A glutamate at the start of a helix marks this site on a DJ-1/PfpI family protein from Gammaproteobacteria. An aspartate lies one turn along, with a hydrophobic patch beside them. The binder is a nanobody, numbered sequentially along its chain rather than by an antibody scheme. All structures and outcomes here are computed, not measured.

Target: MKTILIIAPEGGMLLEATGIADIFTRANQLRPADAPEPHYQVTLATTQPHHVIHGASGFKLLAEHRLCDLAPHTPFDTIMVTGRGLTEEEGDQVAQWLSQAAPYARRVVSVCGGALLLTQAG

Starting nanobody: QVQLQESGGGLVQAGGSLRLSCAASGHTDGIRIMGWFRQAPGKEREFVGAISIRSGSTSYADSVKDRFTISRDNAKNTVYLEMNNLKPEDTAVYYCAAVKVIEEGGYIEGFRIYWGQGTQVTVSS

The acidic pair is the target's Glu88 and Asp92, which initially form salt bridges with the binder's Arg32 and Arg54. Each candidate mutates the binder and is compared with the parent sequence, the best design so far, which changes only where stated.

## Candidate 1

Q: Could you tell me whether isoleucine 108 to methionine, with phenylalanine 111 to histidine, improves predicted affinity?

A: No, it drops sharply, and no reliable complex emerges. In the parent's CDR3, Ile108 rests against target Leu86 and Glu88, while Phe111 nestles among target Val81, Leu86, Gly91, Val94, Ala95 and Leu98. Polar histidine probably suits that greasy pocket poorly, though methionine may contribute.

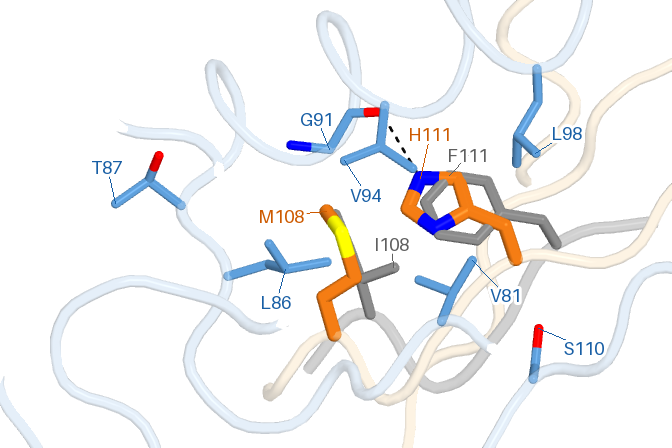
Phenylalanine 111 to histidine and isoleucine 108 to methionine near target Val81, Leu86 and Leu98, with old side chains gray, new ones orange and target residues blue. Dashes in these pictures mark polar contacts in a single prediction; some don't hold up in repeat predictions, and the text doesn't count them.

## Candidate 2

Q: Do valine 99 to proline and phenylalanine 111 to asparagine make the binder less effective in the prediction?

A: Yes, far less effective, with no trustworthy placement. The parent's Val99, in CDR3, lies against target Ala95 and Ser99. Proline could distort the loop there, and asparagine offers the hydrophobic pocket a small polar amide. Either might be responsible.

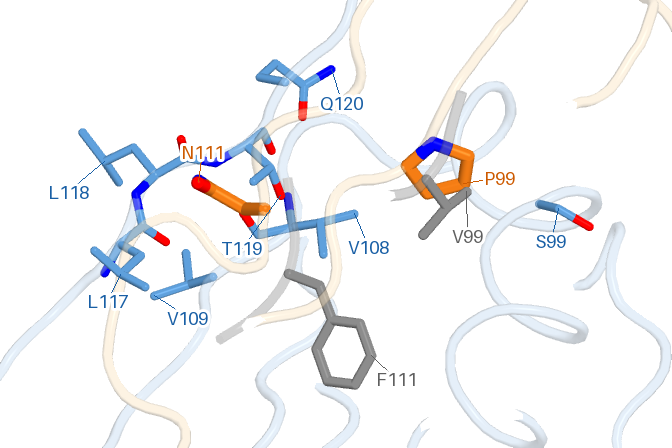
Phenylalanine 111 to asparagine and valine 99 to proline, overlaid on the parent's pose near target Ser99, Val108 and Leu118.

## Candidate 3

Q: Up, down or flat: how does valine 99 to tyrosine affect predicted binding?

A: Down, steeply, and the binder's position becomes uncertain. Valine fits against the target helix at Ala95 and Ser99, where there is probably too little room for an aromatic ring.

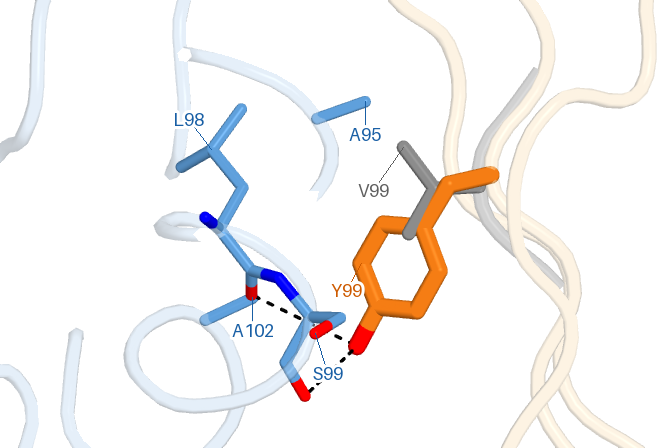
Valine 99 to tyrosine beside target Ala95, Leu98, Ser99 and Ala102.

## Candidate 4

Q: What is the expected affinity change for alanine 50 to threonine?

A: None to speak of. Ala50, in CDR2, only grazes target Ser99. Threonine hydrogen-bonds to target Gln96, but the binder's Ser59 loses its bond to that same residue, so the exchange may simply cancel out.

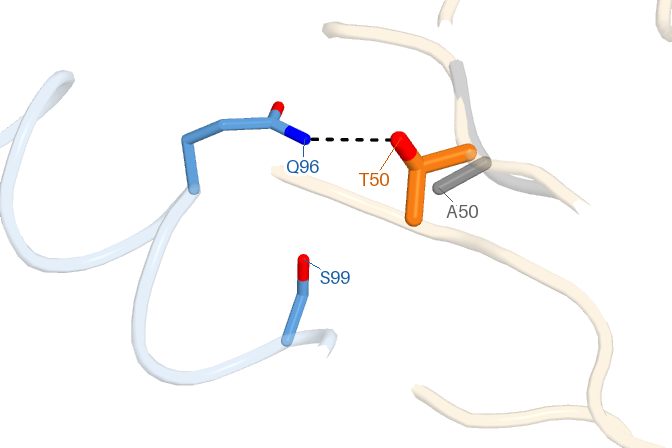
Alanine 50 to threonine beside target Gln96 and Ser99.

## Candidate 5

Q: Would you tell me whether isoleucine 102 to valine, with glycine 110 to leucine, improves modelled affinity?

A: No, it falls a long way, leaving no dependable pose. Both sit in CDR3, where Ile102 has no stable target contact and Gly110 just brushes target Ser110. Leucine may crowd the target's strand or restrict a bend that glycine allows, although the mutations are not separated.

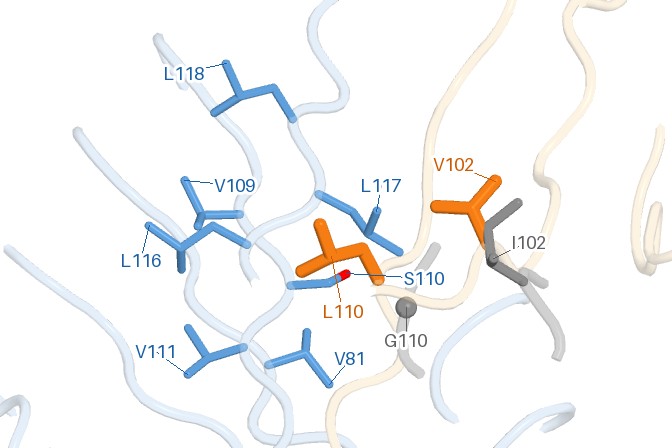
Glycine 110 to leucine and isoleucine 102 to valine, overlaid on the parent's pose near target Val109, Ser110 and Val111.

## Candidate 6

Q: Do isoleucine 33 to phenylalanine and glutamate 103 to arginine render the binder less effective, as modelled?

A: No, more effective, and this becomes the parent sequence. In CDR1, Phe33 covers target Ala95, Gln96 and Ser99 as isoleucine did, but with a broader side chain. In CDR3, Arg103 replaces a like-charge encounter with target Glu88 by a salt bridge. Binder Ile108 also gains a backbone hydrogen bond with target Leu86, while binder Ser59 releases target Gln96. Either mutation could supply the gain.

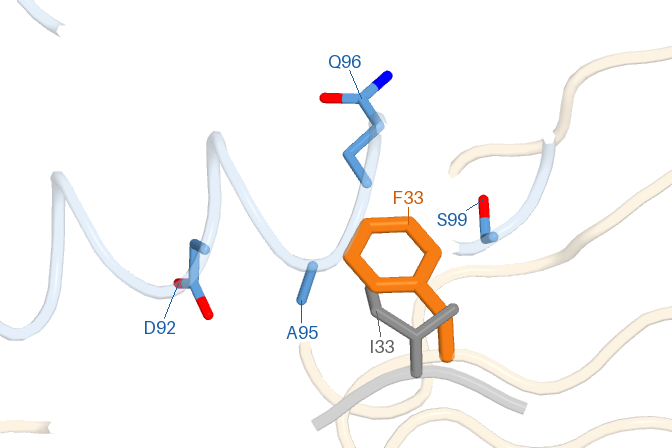
Isoleucine 33 to phenylalanine against target Asp92, Ala95, Gln96 and Ser99.

## Candidate 7

Q: Is predicted binding up, down or flat with phenylalanine 33 to tyrosine and glycine 110 to proline?

A: Far down, with no credible arrangement of the complex. Tyrosine adds only a hydroxyl to the ring lying on the target helix. Proline rigidly constrains the backbone beside the binder's pocket-filling Phe111, making it the likelier culprit, though this pairing cannot establish that.

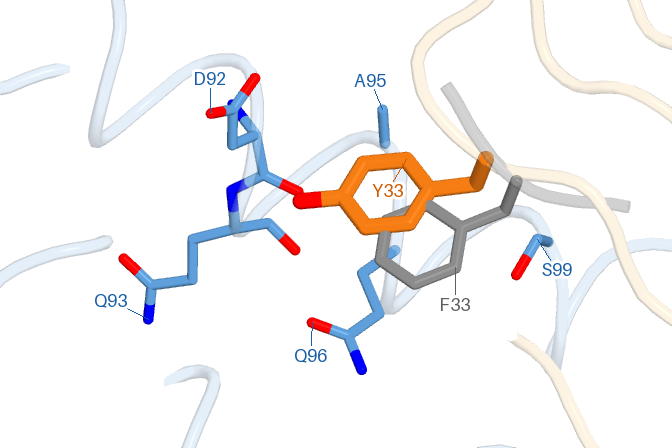
Phenylalanine 33 to tyrosine near target Asp92, Ala95, Gln96 and Ser99.

## Candidate 8

Q: What affinity change is expected from alanine 50 to threonine in the present parent?

A: An increase, and the mutation is kept. Where alanine hardly reached target Ser99, threonine now hydrogen-bonds to it. The binder's framework Phe47 gains a backbone bond to target Tyr104, although binder Ile108 loses its bond with target Leu86. Unlike in candidate 4, binder Ser59 has no bond to give up, which may explain the different result.

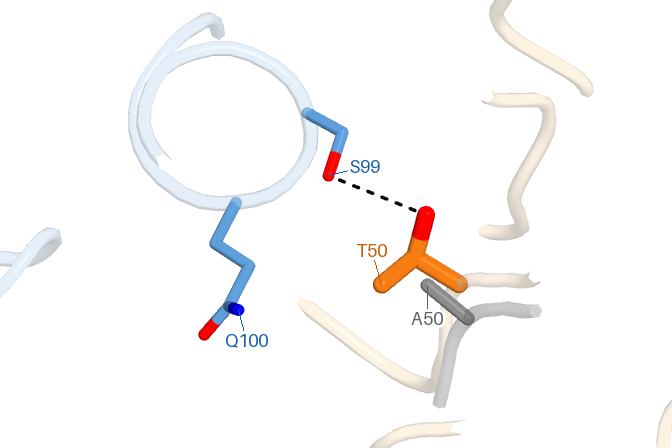
Alanine 50 to threonine beside target Ser99 and Gln100.

## Candidate 9

Q: May I ask whether arginine 32 to histidine, with isoleucine 108 to threonine, improves computed affinity?

A: No, it drops. In CDR1, Arg32 forms salt bridges with target Glu88 and Asp92, whereas histidine manages only a hydrogen bond to Asp92. Thr108 keeps contact with target Leu86 and bonds to its backbone, but leaves Glu88. Binder Arg54 also loses its bridge to Asp92. Weaker charge pairing is a plausible cause, though neither mutation is isolated.

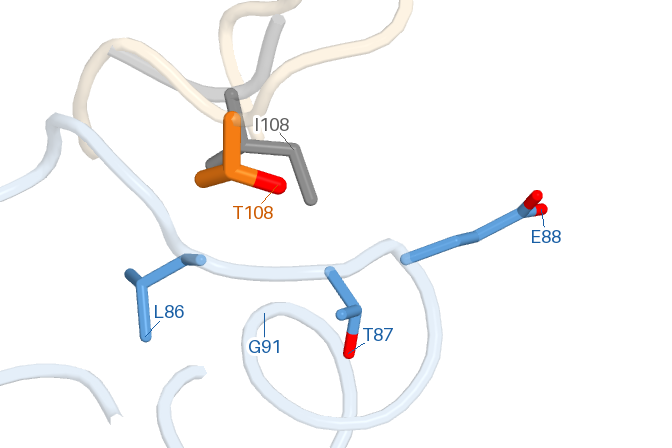
Isoleucine 108 to threonine near target Leu86, Thr87, Glu88 and Gly91.

## Candidate 10

Q: Does phenylalanine 33 to leucine leave the binder less effective at predicted binding?

A: Yes, much less effective. Leucine still touches target Ala95 and Gln96 but no longer reaches Ser99. The binder's framework also suffers, with Arg45 leaving target Pro103 and Phe47 losing its bond to target Tyr104. A broad ring at position 33 may help seat the binder along the helix.

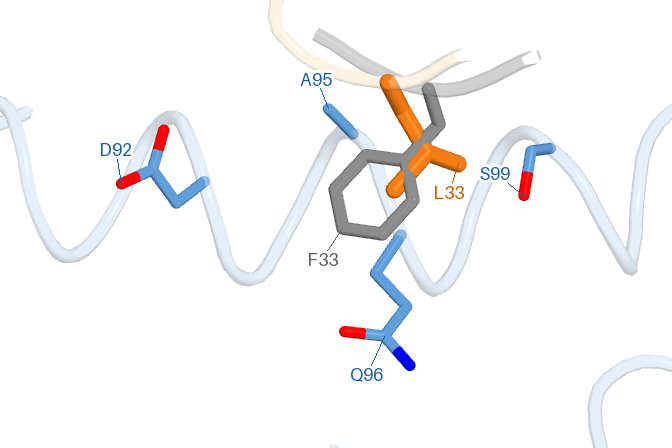
Phenylalanine 33 to leucine against target Asp92, Ala95, Gln96 and Ser99.

## Candidate 11

Q: Up, down or flat: what do phenylalanine 33 to tyrosine and isoleucine 108 to valine do to modelled binding?

A: Flat. Tyr33 preserves the ring's contacts and adds a hydrogen bond to target Asp92, while binder Arg32 slips off target Ala95. Val108 stays on target Leu86, bonds to its backbone and touches Gly91 instead of Glu88. Both mutations conserve the side chain's character, which may be why the pair is tolerated.

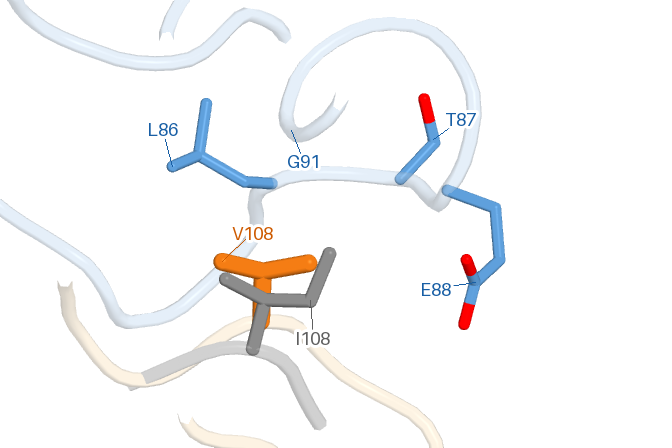
Isoleucine 108 to valine near target Leu86, Thr87, Glu88 and Gly91.

## Candidate 12

Q: What is the expected affinity change for tyrosine 107 to glutamate with isoleucine 113 to proline?

A: An increase, and both CDR3 mutations enter the parent sequence. Tyr107 by now scarcely meets target Arg84, whereas glutamate lies against target Gly85. Pro113 retains isoleucine's contact with target Val108 and trades Ala102 for Thr119. Binder Arg45 and Ile108 gain hydrogen bonds to the target backbone at Pro103 and Gly85, respectively. Proline may steady the loop, and glutamate may suit the nearby positive charge, but their shares are unknown.

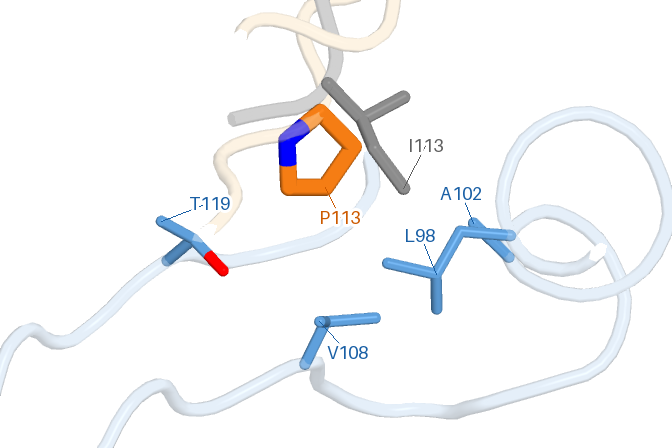
Isoleucine 113 to proline near target Leu98, Ala102, Val108 and Thr119.

## Candidate 13

Q: Could you say whether isoleucine 108 to lysine improves predicted affinity?

A: No, it drops heavily. Isoleucine lies on target Leu86 and Glu88, its backbone bonded to Gly85. Lysine abandons all of these for target Cys112, and the binder's neighbouring Glu107 and Glu109 lose packing contacts too. A long, charged side chain seems to unseat this stretch of CDR3.

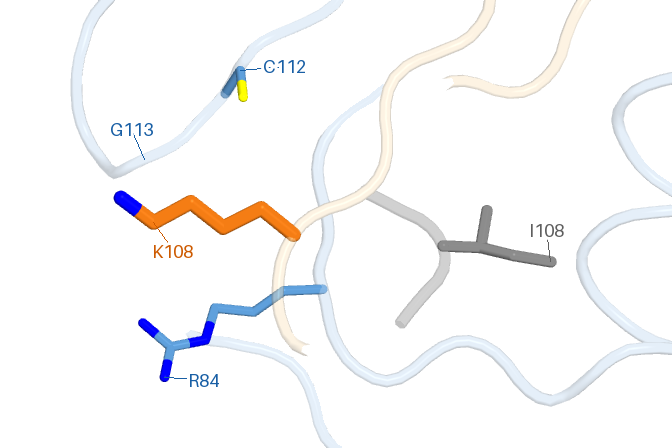
Isoleucine 108 to lysine near target Arg84, Cys112 and Gly113, with the parent overlaid on the new pose.

## Candidate 14

Q: Do arginine 54 to tyrosine and phenylalanine 111 to serine make the modelled binder less effective?

A: Yes, far less effective, and no convincing complex forms. Tyrosine removes the CDR2 charge that pairs with target Glu88 and Asp92. Serine is too small and polar to replace phenylalanine in the hydrophobic pocket. Either loss could account for the result.

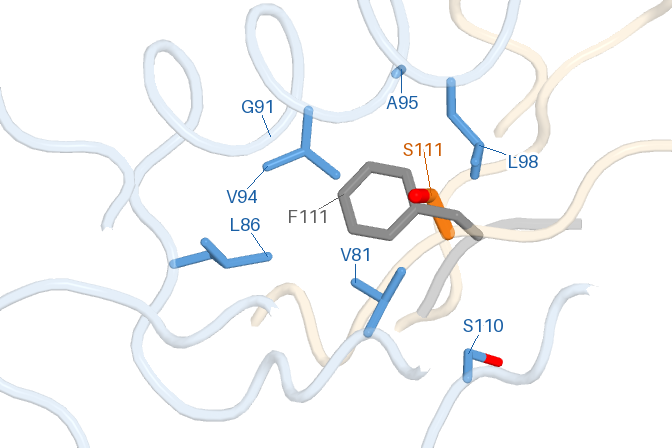
Phenylalanine 111 to serine among target Val81, Leu86, Val94 and Leu98.

## Candidate 15

Q: Does predicted binding go up, down or stay flat with arginine 103 to lysine and glycine 110 to leucine?

A: Down, by a wide margin, with the pose unresolved. Lysine keeps the positive charge that Arg103 presents to target Glu88. Suspicion therefore leans toward leucine crowding target Ser110, as it may in candidate 5, though again it is not tested alone.

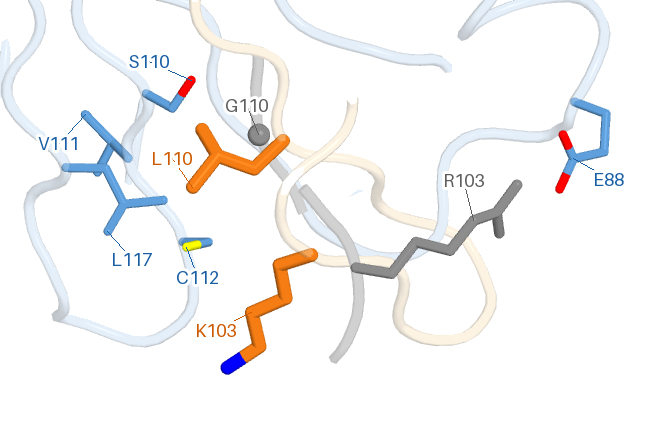
Glycine 110 to leucine and arginine 103 to lysine, overlaid on the parent's pose near target Glu88, Ser110 and Val111.

## Candidate 16

Q: What affinity change is expected for arginine 103 to lysine with proline 113 to valine?

A: A decrease. Lys103 maintains the salt bridge with target Glu88, but Val113 touches target Ala102 in place of Val108 and Thr119. Binder Glu107 and Ile108 both let go of target Gly85. This partly reverses the contacts gained in candidate 12, suggesting that proline helps shape the loop, although lysine may share the cost.

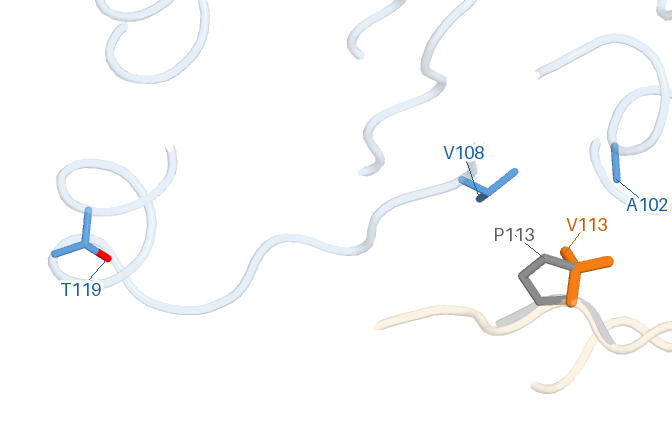
Proline 113 to valine near target Ala102, Val108 and Thr119.

## Candidate 17

Q: Would you tell me whether phenylalanine 33 to tyrosine, by itself, improves computed affinity?

A: No, it holds steady. The ring stays on the target helix and its hydroxyl bonds to Asp92, but binder Arg54 loses its salt bridge to that aspartate, perhaps offsetting the gain. This tolerance points further toward proline as the trouble in candidate 7.

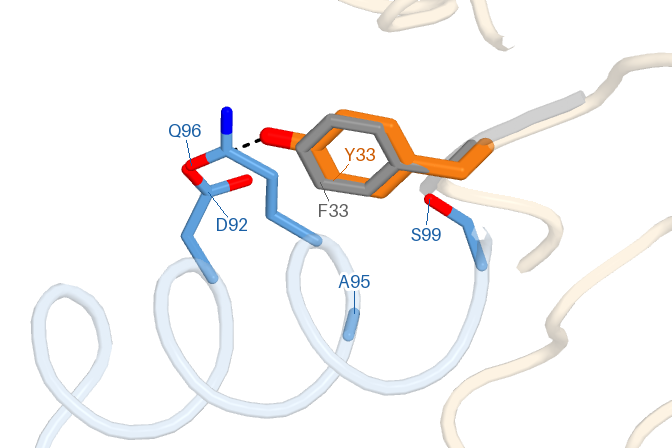
Phenylalanine 33 to tyrosine against target Asp92, Ala95, Gln96 and Ser99.

## Candidate 18

Q: Does phenylalanine 111 to isoleucine render the binder less effective in the prediction?

A: No, more effective, and the mutation is kept. Isoleucine touches the same pocket residues and preserves the backbone hydrogen bond to target Ser110, while binder Glu107 and Ile108 lose their hold on target Gly85. These contacts do not explain the gain, though a compact hydrophobic side chain may fit more comfortably.

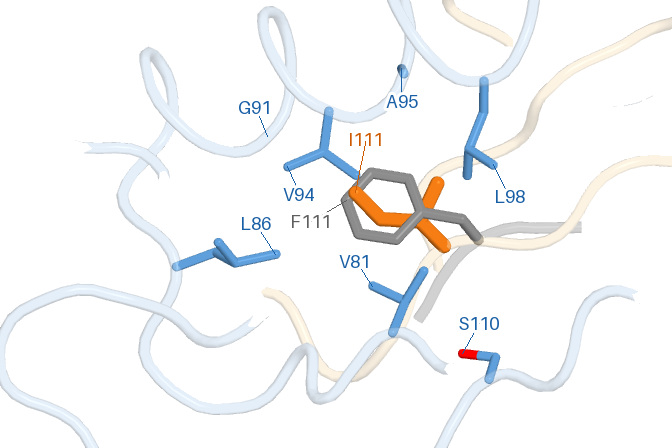
Phenylalanine 111 to isoleucine among target Val81, Leu86, Val94 and Leu98.

## What the predictions favor

The best design is candidate 18, which has a confidently modelled interface and is predicted to bind far better than the start. It carries Phe33, Thr50, Arg103, Glu107, Ile111 and Pro113.

Final nanobody: QVQLQESGGGLVQAGGSLRLSCAASGHTDGIRFMGWFRQAPGKEREFVGTISIRSGSTSYADSVKDRFTISRDNAKNTVYLEMNNLKPEDTAVYYCAAVKVIREGGEIEGIRPYWGQGTQVTVSS

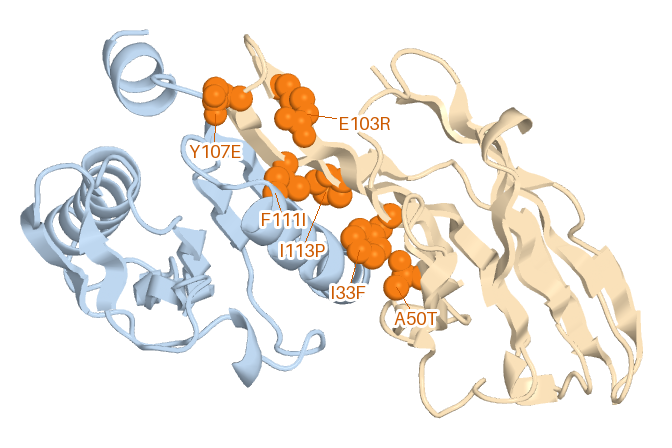
The whole final complex, with the target pale blue, the binder pale orange and side chains that differ from the start as orange spheres.

The predictions favor a hydrophobic side chain at binder position 111, with isoleucine ahead of phenylalanine, in the pocket lined by target Val81, Leu86, Val94 and Leu98. Along the target helix, they favor an aromatic ring at binder position 33, a compact valine at 99 and a threonine at 50 that bonds to target Ser99.

Target Glu88 and Asp92 are best met by positive charge, supplied by binder Arg32, Arg54 and Arg103, while binder Glu109 pairs with target Arg84. CDR3 does well with a branched hydrophobic residue at 108, glycine at 110, and Glu107 together with Pro113. The binder's framework Phe37, Arg45 and Phe47 hold the target around Pro103 and Tyr104.

The clearest things to avoid in the binder are tyrosine at 99, leucine at 33 and lysine at 108. Polar residues at 111 and replacements for Gly110 also fare badly in the predictions, though each is seen only alongside another mutation.